The target is a tyrosine specific protein phosphatases domain-containing protein from the TACK group.

Target sequence: MHQVSVKMKKPRNFSFIDEFVAGSALINSKEEVEWLSANGVRTVISLVEPSREVKEIMEELGIENMLFPVEDFEAPPLEVLASIIEIIRERERRGEKVLVHCFAGCGRTGTVLACYLISKGMRPDDALSYLNSKRPCSLESQAQYNALWYYYSYISMSRSGHSSQRDDKEYPH

Starting nanobody, numbered sequentially along the chain: EVQLVESGGGLVQAGESLRLSCAASGSIAGANYVGWYRQPPGKQREGVAAIYSDGETTYAESVKGRFAISKANAKNTVYLQMNSLRPEDTAVYYCKVSLGGLNYWGQGTQVTVSS

Backbone model:
């Protein structure tokens, strides 16, 4: 005898920004984890810790949950942000879907998603414009905007390969 | 510009209820989402509840089942019904509205729950 209930439920504020990478608000129920599993999500990057129950269900369904706690209105430190992006890119290269979430799915999630787009060759302004076309909200603080530019500078310096001029970069206001 | 004013805070005993209101100076019917946040003494501001444009809601695990967010567009008002209050719910509560790509915050209202 099966249980009669609402079985699977899309997490709040969920959207894919491309074929493999998505954002959402906090995952609050078994039904949401089941929905993620059924839709091929195999890795969940949590910027706010989910409940014990939700984490246990992820484990049961073979969803890898990685916790990188970030204070509201903050961004991960550059080295943590770079590590998160590397994880996302590695999963993407294997054809695996990844979810990034925080509480509302806006500022902290948007910061990571924008940096993921930057890692794929977008400039910060273009990444934000694209992200806003796919999601109803994104960055919520100056610290989050600064993180995009710090990450962009890091990637740009790594790609340039020349050492003839290193100097002050303009920072966004 | 939208101005937000919270009200309904106060001192209550554990187990009691409070209803917070957030009055907006303009229409919030088109908001991407509206939410309640709180800042406990000596801690960072944290999300409590949010309601999105499609009526879906998100709650912090610590308040799930006890708190309910709602929105009355005709009154440009957001509510937070707070039941079964606990001392750890003590905080300044802030209303937030995300509208037109901008974030608007209220000044906050104090909620103190004594044991």
């Amino acid at each position: 005898m099966h249980q009669v209930s609402v079985k699977m439920k899309k997490p709040r504020n969920f959207s894919f920004i491309d074929e493999f990478v998505a954002g959402s608000a906090l995952i609050n129920s078994k039904e949401e984890v089941e929905w993620l599993s059924a839709n091929g999500v195999r890795t969940v990057i949590s910027l706010v810790e989910p409940s014990r129950e939700v984490k246990e269900i992820m484990e049961e369904l073979g969803i890898e949950n990685m916790l990188f706690p970030v204070e509201d209105f903050e961004a991960p430190p550059l080295e943590v942000l770079a590590s998160i992006i590397e994880i996302i890119r590695e999963r993407e290269r294997r054809g695996e879907k990844v979810l990034v979430h925080c509480f509302a799915g806006c500022g902290r999630t948007g910061t990571v998603l924008a940096c993921y787009l930057i890692s794929k060759g977008m400039r910060p302004d273009d990444a934000l414009s694209y992200l806003n076309s796919k999601r109803p909200c994104s960055l919520e603080s100056q610290a989050q905007y600064n993180a995009l530019w710090y990450y962009y500078s890091y990637i740009s310096m790594s790609r340039s390969g020349h050492s003839s001029q290193r100097d002050d970069k303009e920072y966004p206001h | 510009e939208v101005q937000l004013v919270e009200s309904g805070g106060g001192l209550v005993q554990a187990g009691e209820s409070l209803r917070l209101s957030c009055a907006a100076s303009g229409s919030i019917a088109g908001a991407n989402y509206v939410g309640w946040y709180r800042q406990p003494p000596g801690k960072q501001r944290e999300g409590v509840a949010a309601i999105y444009s499609d009526g879906e809601t998100t709650y912090a695990e610590s308040v799930k089942g006890r708190f309910a967010i709602s929105k009355a567009n005709a009154k440009n008002t957001v509510y937070l019904q707070m039941n079964s209050l606990r001392p750890e719910d003590t905080a300044v509560y802030y209303c937030k509205v995300s509208l037109g790509g901008l974030n608007y915050w209220g000044q906050g209202t104090q909620v103190t729950v004594s044991s």

All structures and binding outcomes here are predictions from modeled interfaces, not measurements.

## Round 1: Ser98

What happens when the binder's Ser98, in CDR3, changes to Asn?

Prediction: The edit is predicted to stabilize the complex. Serine only grazes the target's Cys137, while the longer asparagine also brushes Glu140, so a polar group with more reach may help. The binder's Tyr33 also gains contact with target Cys137. This design becomes the template, the running best on which further edits are made.

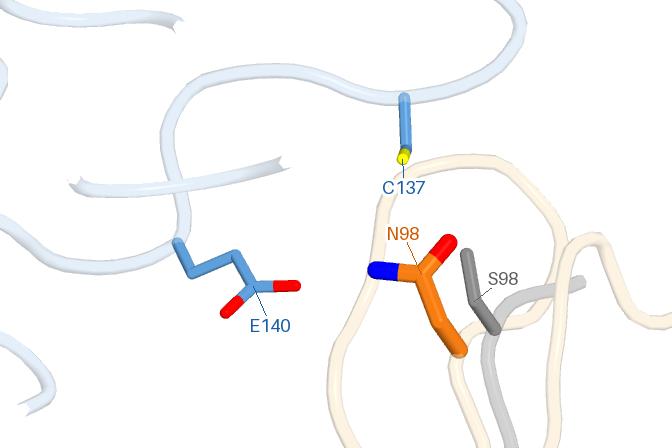
Ser98 to Asn, with the old side chain gray, the new one orange and target Cys137 and Glu140 blue. Here and below, any dashes link polar atoms that lie close in one sampled model; the description keeps to bonds found in a majority of the models.

## Round 2: Tyr33

How does the binder fare with Tyr33 to Lys, in CDR1?

Prediction: Predicted affinity decreases sharply. Tyrosine lies against the target's Ala104, Cys106 and Cys137 and hydrogen-bonds to Glu140. With lysine, the binder cannot be placed reliably. A flexible, charged chain probably substitutes poorly for a ring on this largely nonpolar patch.

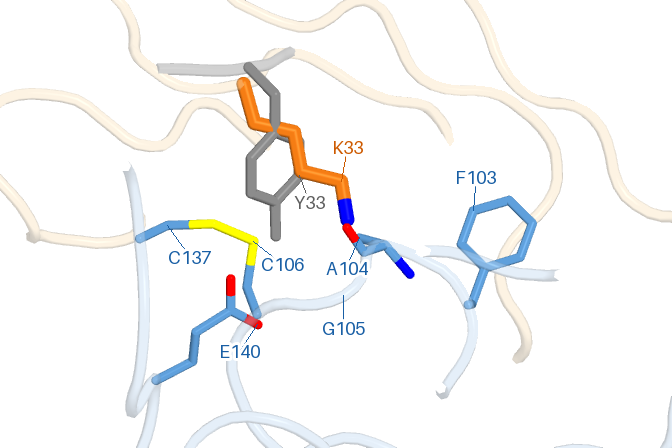
Tyr33 to Lys, laid onto the template's pose, near target Ala104, Cys106, Cys137 and Glu140.

## Round 3: Tyr33

And with the opposite charge, Tyr33 to Glu?

Prediction: This is a large predicted loss, with no dependable binding geometry. Glutamate removes the ring and would bring negative charge toward the target's Glu140. Since both charges fare badly, losing tyrosine probably matters more than the sign of its replacement.

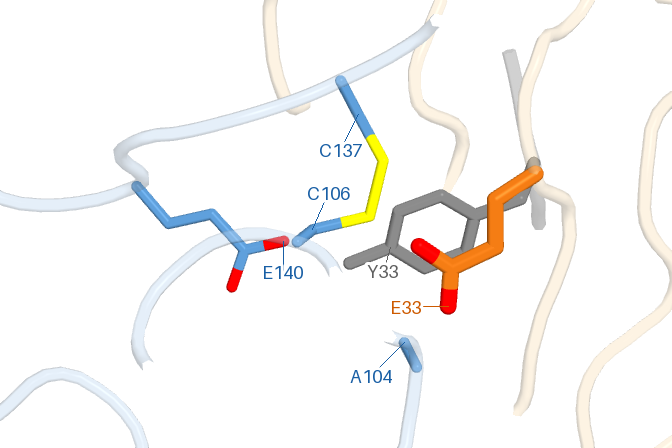
Tyr33 to Glu beside target Ala104, Cys106, Cys137 and Glu140.

## Round 4: Glu56

What does Glu56 to Leu do in the binder's CDR2?

Prediction: It is predicted to destabilize the complex. Both side chains rest against the target's Arg12, so contact alone does not explain the difference. Glutamate's charge plausibly suits this basic patch, where it forms a salt bridge with target Lys9 in the starting design. The template keeps Glu56.

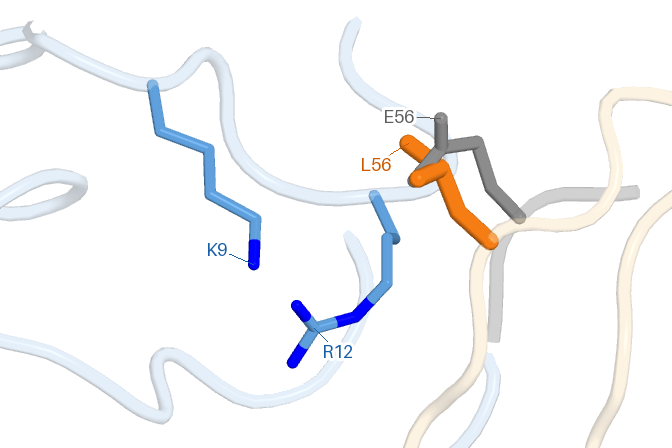
Glu56 to Leu near target Lys9 and Arg12.

## Round 5: Tyr52 and Asn98

What follows from pairing Tyr52 to Phe, in CDR2, with Asn98 to Thr?

Prediction: Predicted affinity decreases steeply, and the binder's placement becomes uncertain. In the template, Tyr52 contacts the target's Arg12, Asn13 and Ala104 and hydrogen-bonds to the Ala104 backbone. Phenylalanine lacks the hydroxyl for such a bond, while threonine shortens the reach toward target Glu140. Either edit, or both, could be responsible.

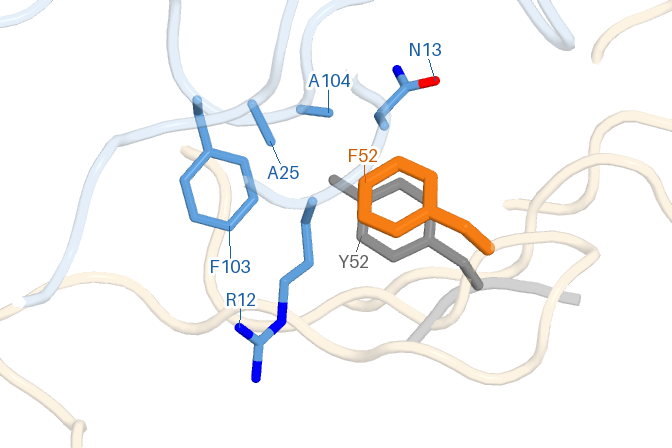
Tyr52 to Phe among target Arg12, Asn13, Phe103 and Ala104.

## Round 6: Tyr33

What if the binder's Tyr33 changes to His?

Prediction: The complex is predicted to be strongly destabilized, and no trustworthy arrangement emerges. Histidine is aromatic and can hydrogen-bond, but it may be too short to cover the target's Ala104 and Cys106 while also reaching Glu140.

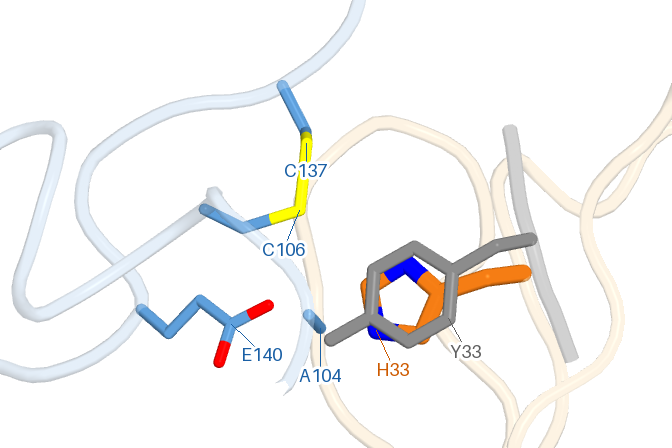
Tyr33 to His with target Ala104, Cys106, Cys137 and Glu140.

## Round 7: Tyr33

How much does Tyr33 to Phe change things?

Prediction: It brings a large predicted loss, leaving the docking unresolved. Only the hydroxyl is removed, which suggests that tyrosine's hydrogen bond to the target's Glu140 is central and that the ring alone is insufficient. Tyr33 stays.

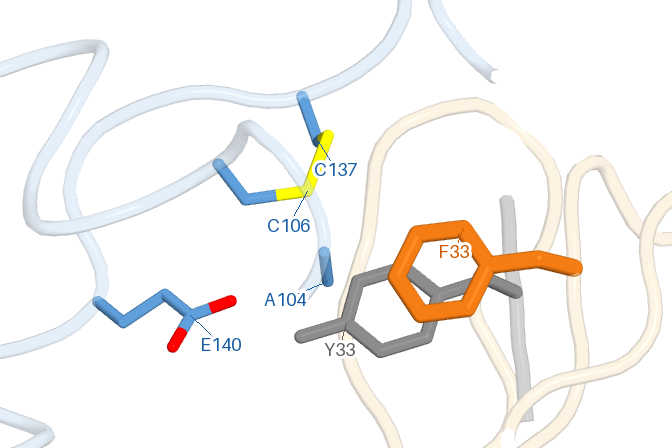
Tyr33 to Phe next to target Ala104, Cys106, Cys137 and Glu140.

## Round 8: Thr58

What is the effect of Thr58 to Arg, in the binder's CDR2?

Prediction: Predicted affinity decreases greatly. The compact threonine sits against the target's Phe103, whereas the arginine variant has no convincing fit. A long, positive side chain may crowd this spot or be repelled by target Arg12, though neither explanation is established.

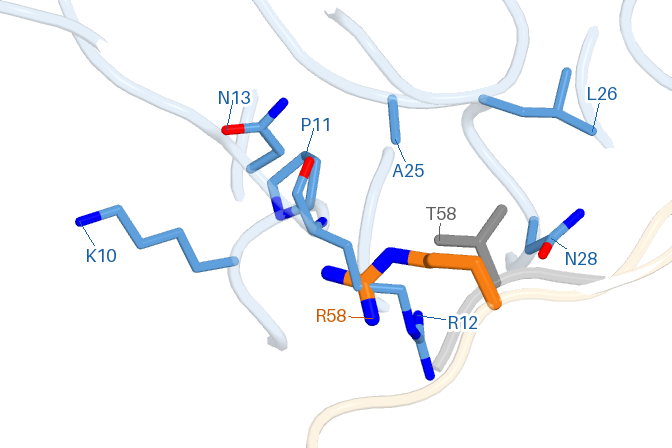
Thr58 to Arg, laid onto the template's pose, near target Arg12, Asn13, Leu26 and Asn28.

## Round 9: Tyr59

What about one position along, with Tyr59 to Arg?

Prediction: Predicted affinity is essentially unchanged. Both residues hydrogen-bond to the target's Asn28 through their own backbone, which may explain the tolerance for such different side chains. The binder's Glu56 gains a salt bridge with target Arg12, without a clear net benefit. The template retains Tyr59.

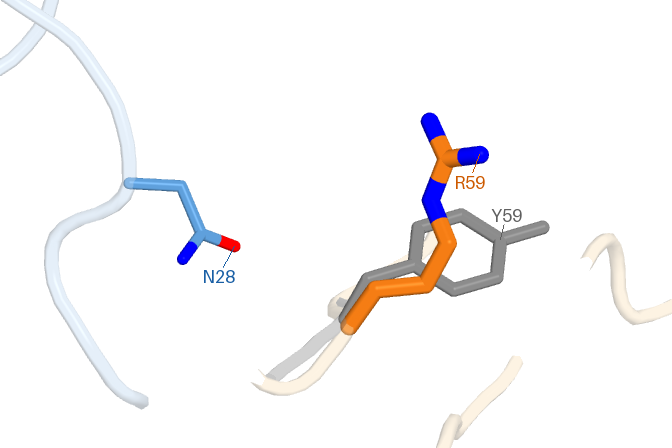
Tyr59 to Arg beside target Asn28.

## Round 10: Tyr52 and Thr57

Where do Tyr52 to His and Thr57 to Leu, both in CDR2, leave the binder?

Prediction: Together they are predicted to destabilize the complex. Histidine still touches the target's Arg12 and Ala104, but loses tyrosine's Asn13 contact and its hydrogen bond to the Ala104 backbone. Leu57 preserves threonine's backbone bond to target Arg12, while binder Tyr33 loses contact with target Cys137. The pair does not isolate either edit, and neither is kept.

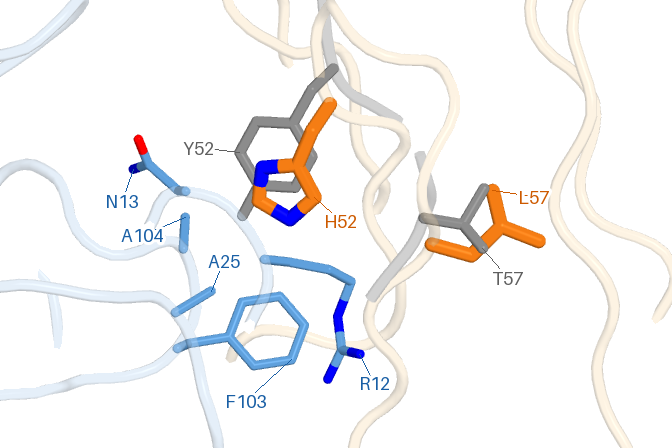
Tyr52 to His and Thr57 to Leu, with target Arg12, Asn13, Phe103 and Ala104.

## Round 11: Asn98

How does the binder respond to Asn98 to His?

Prediction: The result is a predicted loss. Asparagine's light contacts with the target's Cys137 and Glu140 disappear, and histidine finds no lasting partner. Binder Asn32 also loses its hydrogen bond to the backbone of target Pro136, although the bridge from binder Glu56 to target Arg12 appears. The bulkier ring may unsettle this edge of the interface.

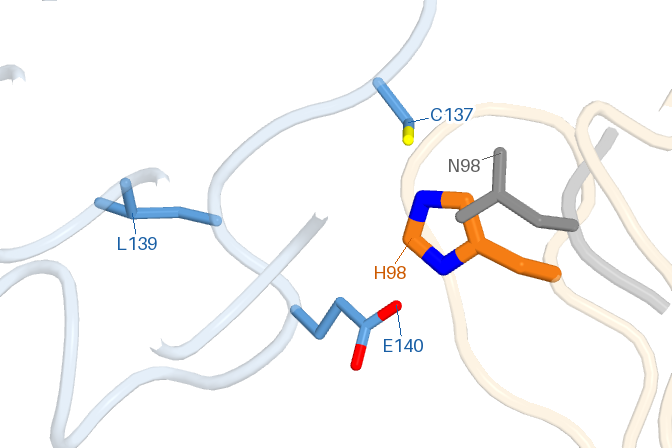
Asn98 to His near target Cys137, Leu139 and Glu140.

## Round 12: Thr57

What does Thr57 to Leu do on its own?

Prediction: Predicted affinity decreases sharply, with no reliable model of the complex. Threonine bonds to the target's Arg12 through its backbone, so its side chain may help shape the loop. Yet the same leucine keeps that bond and costs less alongside His52. Its effect seems to depend on its neighbors, in a way the contacts do not explain.

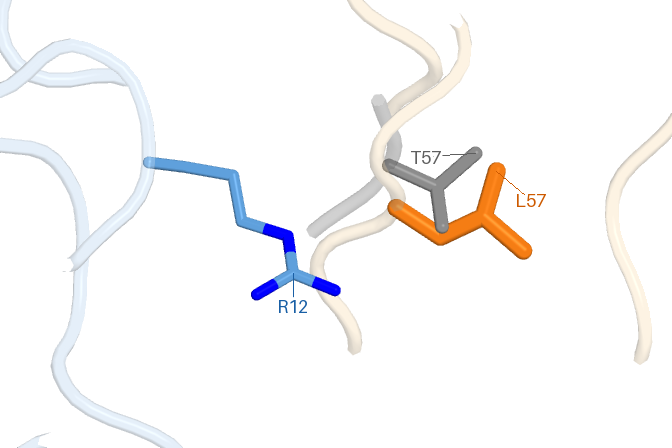
Thr57 to Leu next to target Arg12.

## Round 13: Gly101

What comes of Gly101 to Leu, in the binder's CDR3?

Prediction: Predicted affinity increases. Glycine makes no persistent contact, while leucine meets the target's Leu139, a hydrophobic pairing that plausibly helps. Binder Asn32 takes up the contact with target Cys137 that Tyr33 loses, and binder Asn103 now touches target Phe73. Leu101 joins the template.

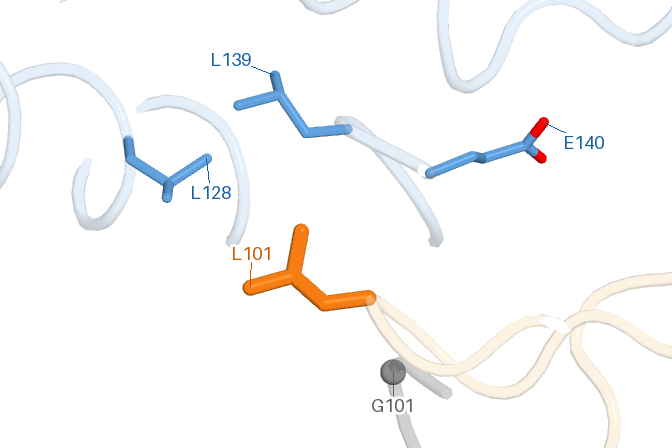
Gly101 to Leu with target Leu128, Leu139 and Glu140.

## Round 14: Gly55

How does Gly55 to Asp, in the binder's CDR2, play out?

Prediction: There is no clear predicted gain or loss. Neither residue engages the target steadily, so the new charge probably faces solvent. Some contacts elsewhere lapse, including binder Asn98's hydrogen bond to target Glu140, with little apparent cost. Gly55 stays.

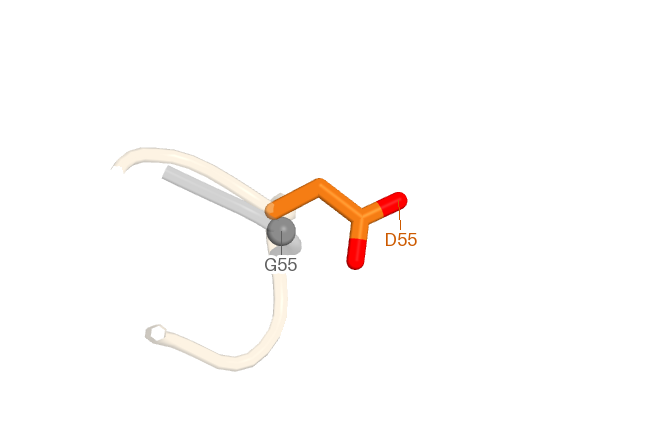
Gly55 to Asp, with no target residue close enough to draw.

## Round 15: Tyr59 and Asn98

What happens when Tyr59 to His accompanies Asn98 to Val?

Prediction: The pair is predicted to destabilize the complex greatly. His59 loses the backbone bond to the target's Asn28 and only skims Leu26, Asn28 and Phe103. Valine cannot make asparagine's hydrogen bond to target Glu140 and merely brushes Cys137. Binder Tyr33 and Tyr52 also lose some packing. The disruption is widespread and cannot be assigned to one edit.

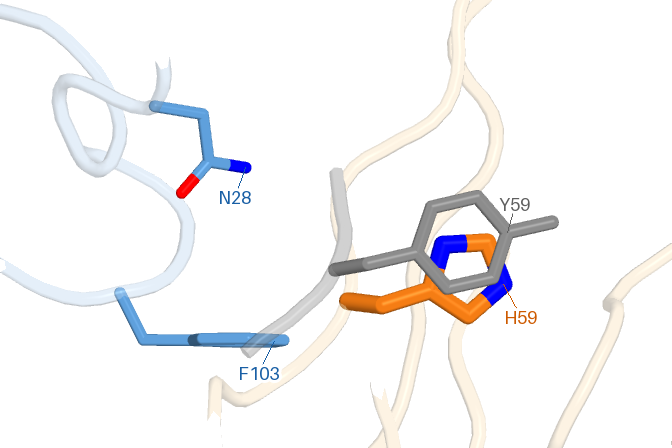
Tyr59 to His near target Asn28 and Phe103.

## Round 16: Asn103

What does the binder's CDR3 make of Asn103 to Gly?

Prediction: This is a predicted gain. Asparagine touches the target's Phe73 and Glu140 and hydrogen-bonds to the Glu140 backbone. Glycine gives up that packing but bonds to Glu140 backbone to backbone. Binder Lys96 adds a salt bridge with target Asp72, while Leu101 leaves target Leu139. Removing the side chain may let the loop settle more favorably, and Gly103 enters the template.

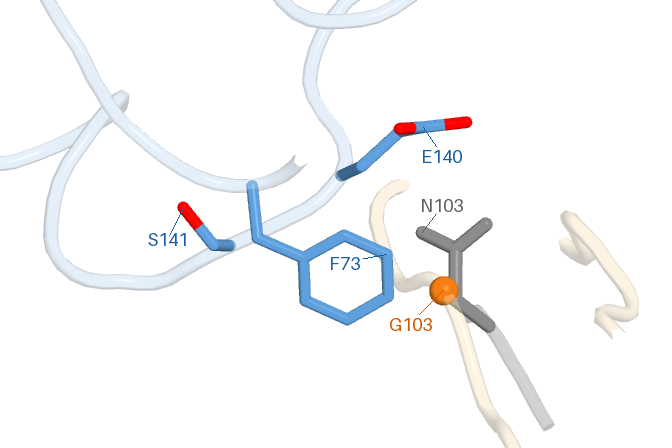
Asn103 to Gly beside target Phe73, Glu140 and Ser141.

## Round 17: Tyr33

In this template, what is the result of Tyr33 to Leu?

Prediction: A large predicted loss follows. Leucine keeps contact with the target's Ala104 but loses Cys106 and Glu140, including the hydrogen bond. Hydrophobic bulk alone appears insufficient, consistent with a need for both tyrosine's reach and its hydroxyl.

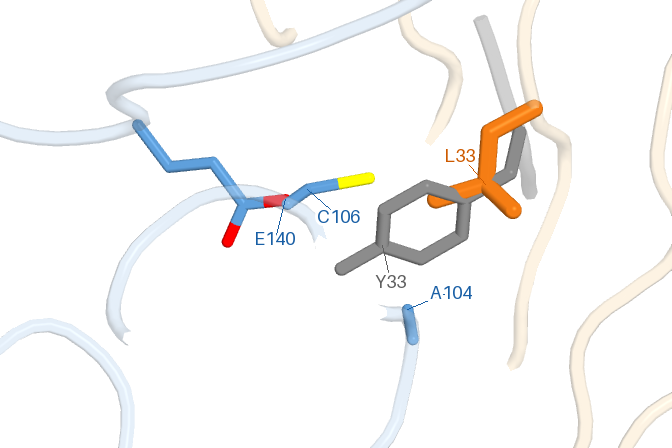
Tyr33 to Leu with target Ala104, Cys106 and Glu140.

## Round 18: Tyr59 and Lys96

How does the binder fare with Tyr59 to Ile plus Lys96 to Trp, in CDR3?

Prediction: The pair is predicted to stabilize the complex. Ile59 maintains the backbone bond to the target's Asn28. Lys96's salt bridges with target Asp72 and Glu140 give way to a tryptophan that still touches Phe73 and both rests against and hydrogen-bonds to Glu140. Binder Tyr37 also gains contact with target Phe73. A broad ring with a hydrogen-bond donor plausibly suits this aromatic and acidic patch, but neither edit is tested alone. Both are kept.

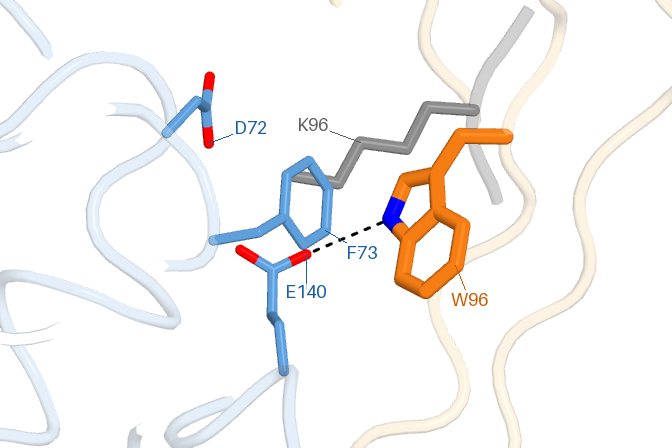
Lys96 to Trp among target Asp72, Phe73 and Glu140.

## What this target favors

The best design carries Tyr59 to Ile, Lys96 to Trp, Ser98 to Asn, Gly101 to Leu and Asn103 to Gly. Its interface is modeled with confidence, and its predicted affinity is far above the starting design's.

Final sequence: EVQLVESGGGLVQAGESLRLSCAASGSIAGANYVGWYRQPPGKQREGVAAIYSDGETTIAESVKGRFAISKANAKNTVYLQMNSLRPEDTAVYYCWVNLGLLGYWGQGTQVTVSS

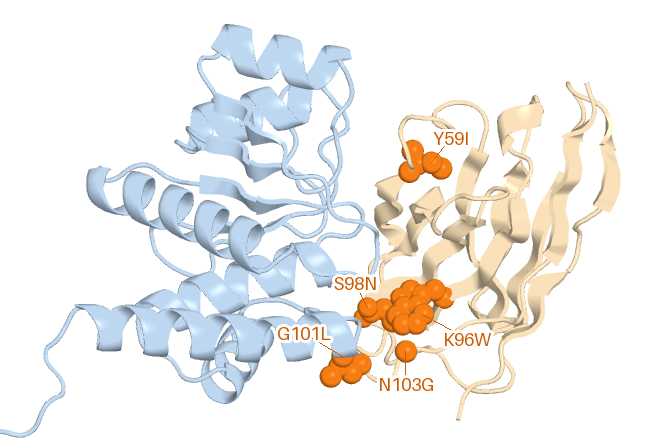
The final complex, with the target pale blue, the binder pale orange and side chains that differ from the start as orange spheres.

The predictions favor surrounding the target's Glu140 with hydrogen-bond donors: binder Tyr33, Trp96 and Asn98. Tyr33 appears especially demanding, as charged, aliphatic and other aromatic replacements all bring large predicted losses. The target's Phe73 is met by aromatic side chains, the binder's Tyr37, Trp96 and Trp105. In CDR3, leucine is favored at 101, although its target contact does not persist, and glycine at 103.

In CDR2, the predictions support keeping Tyr52 for the target's Ala104 backbone, an acidic residue at 56 for target Arg12, and compact threonines at 57 and 58. Position 59 bonds through its backbone and accepts varied side chains. They argue against replacing Tyr33, removing the charge at 56, or adding bulk at 57, 58 or 98.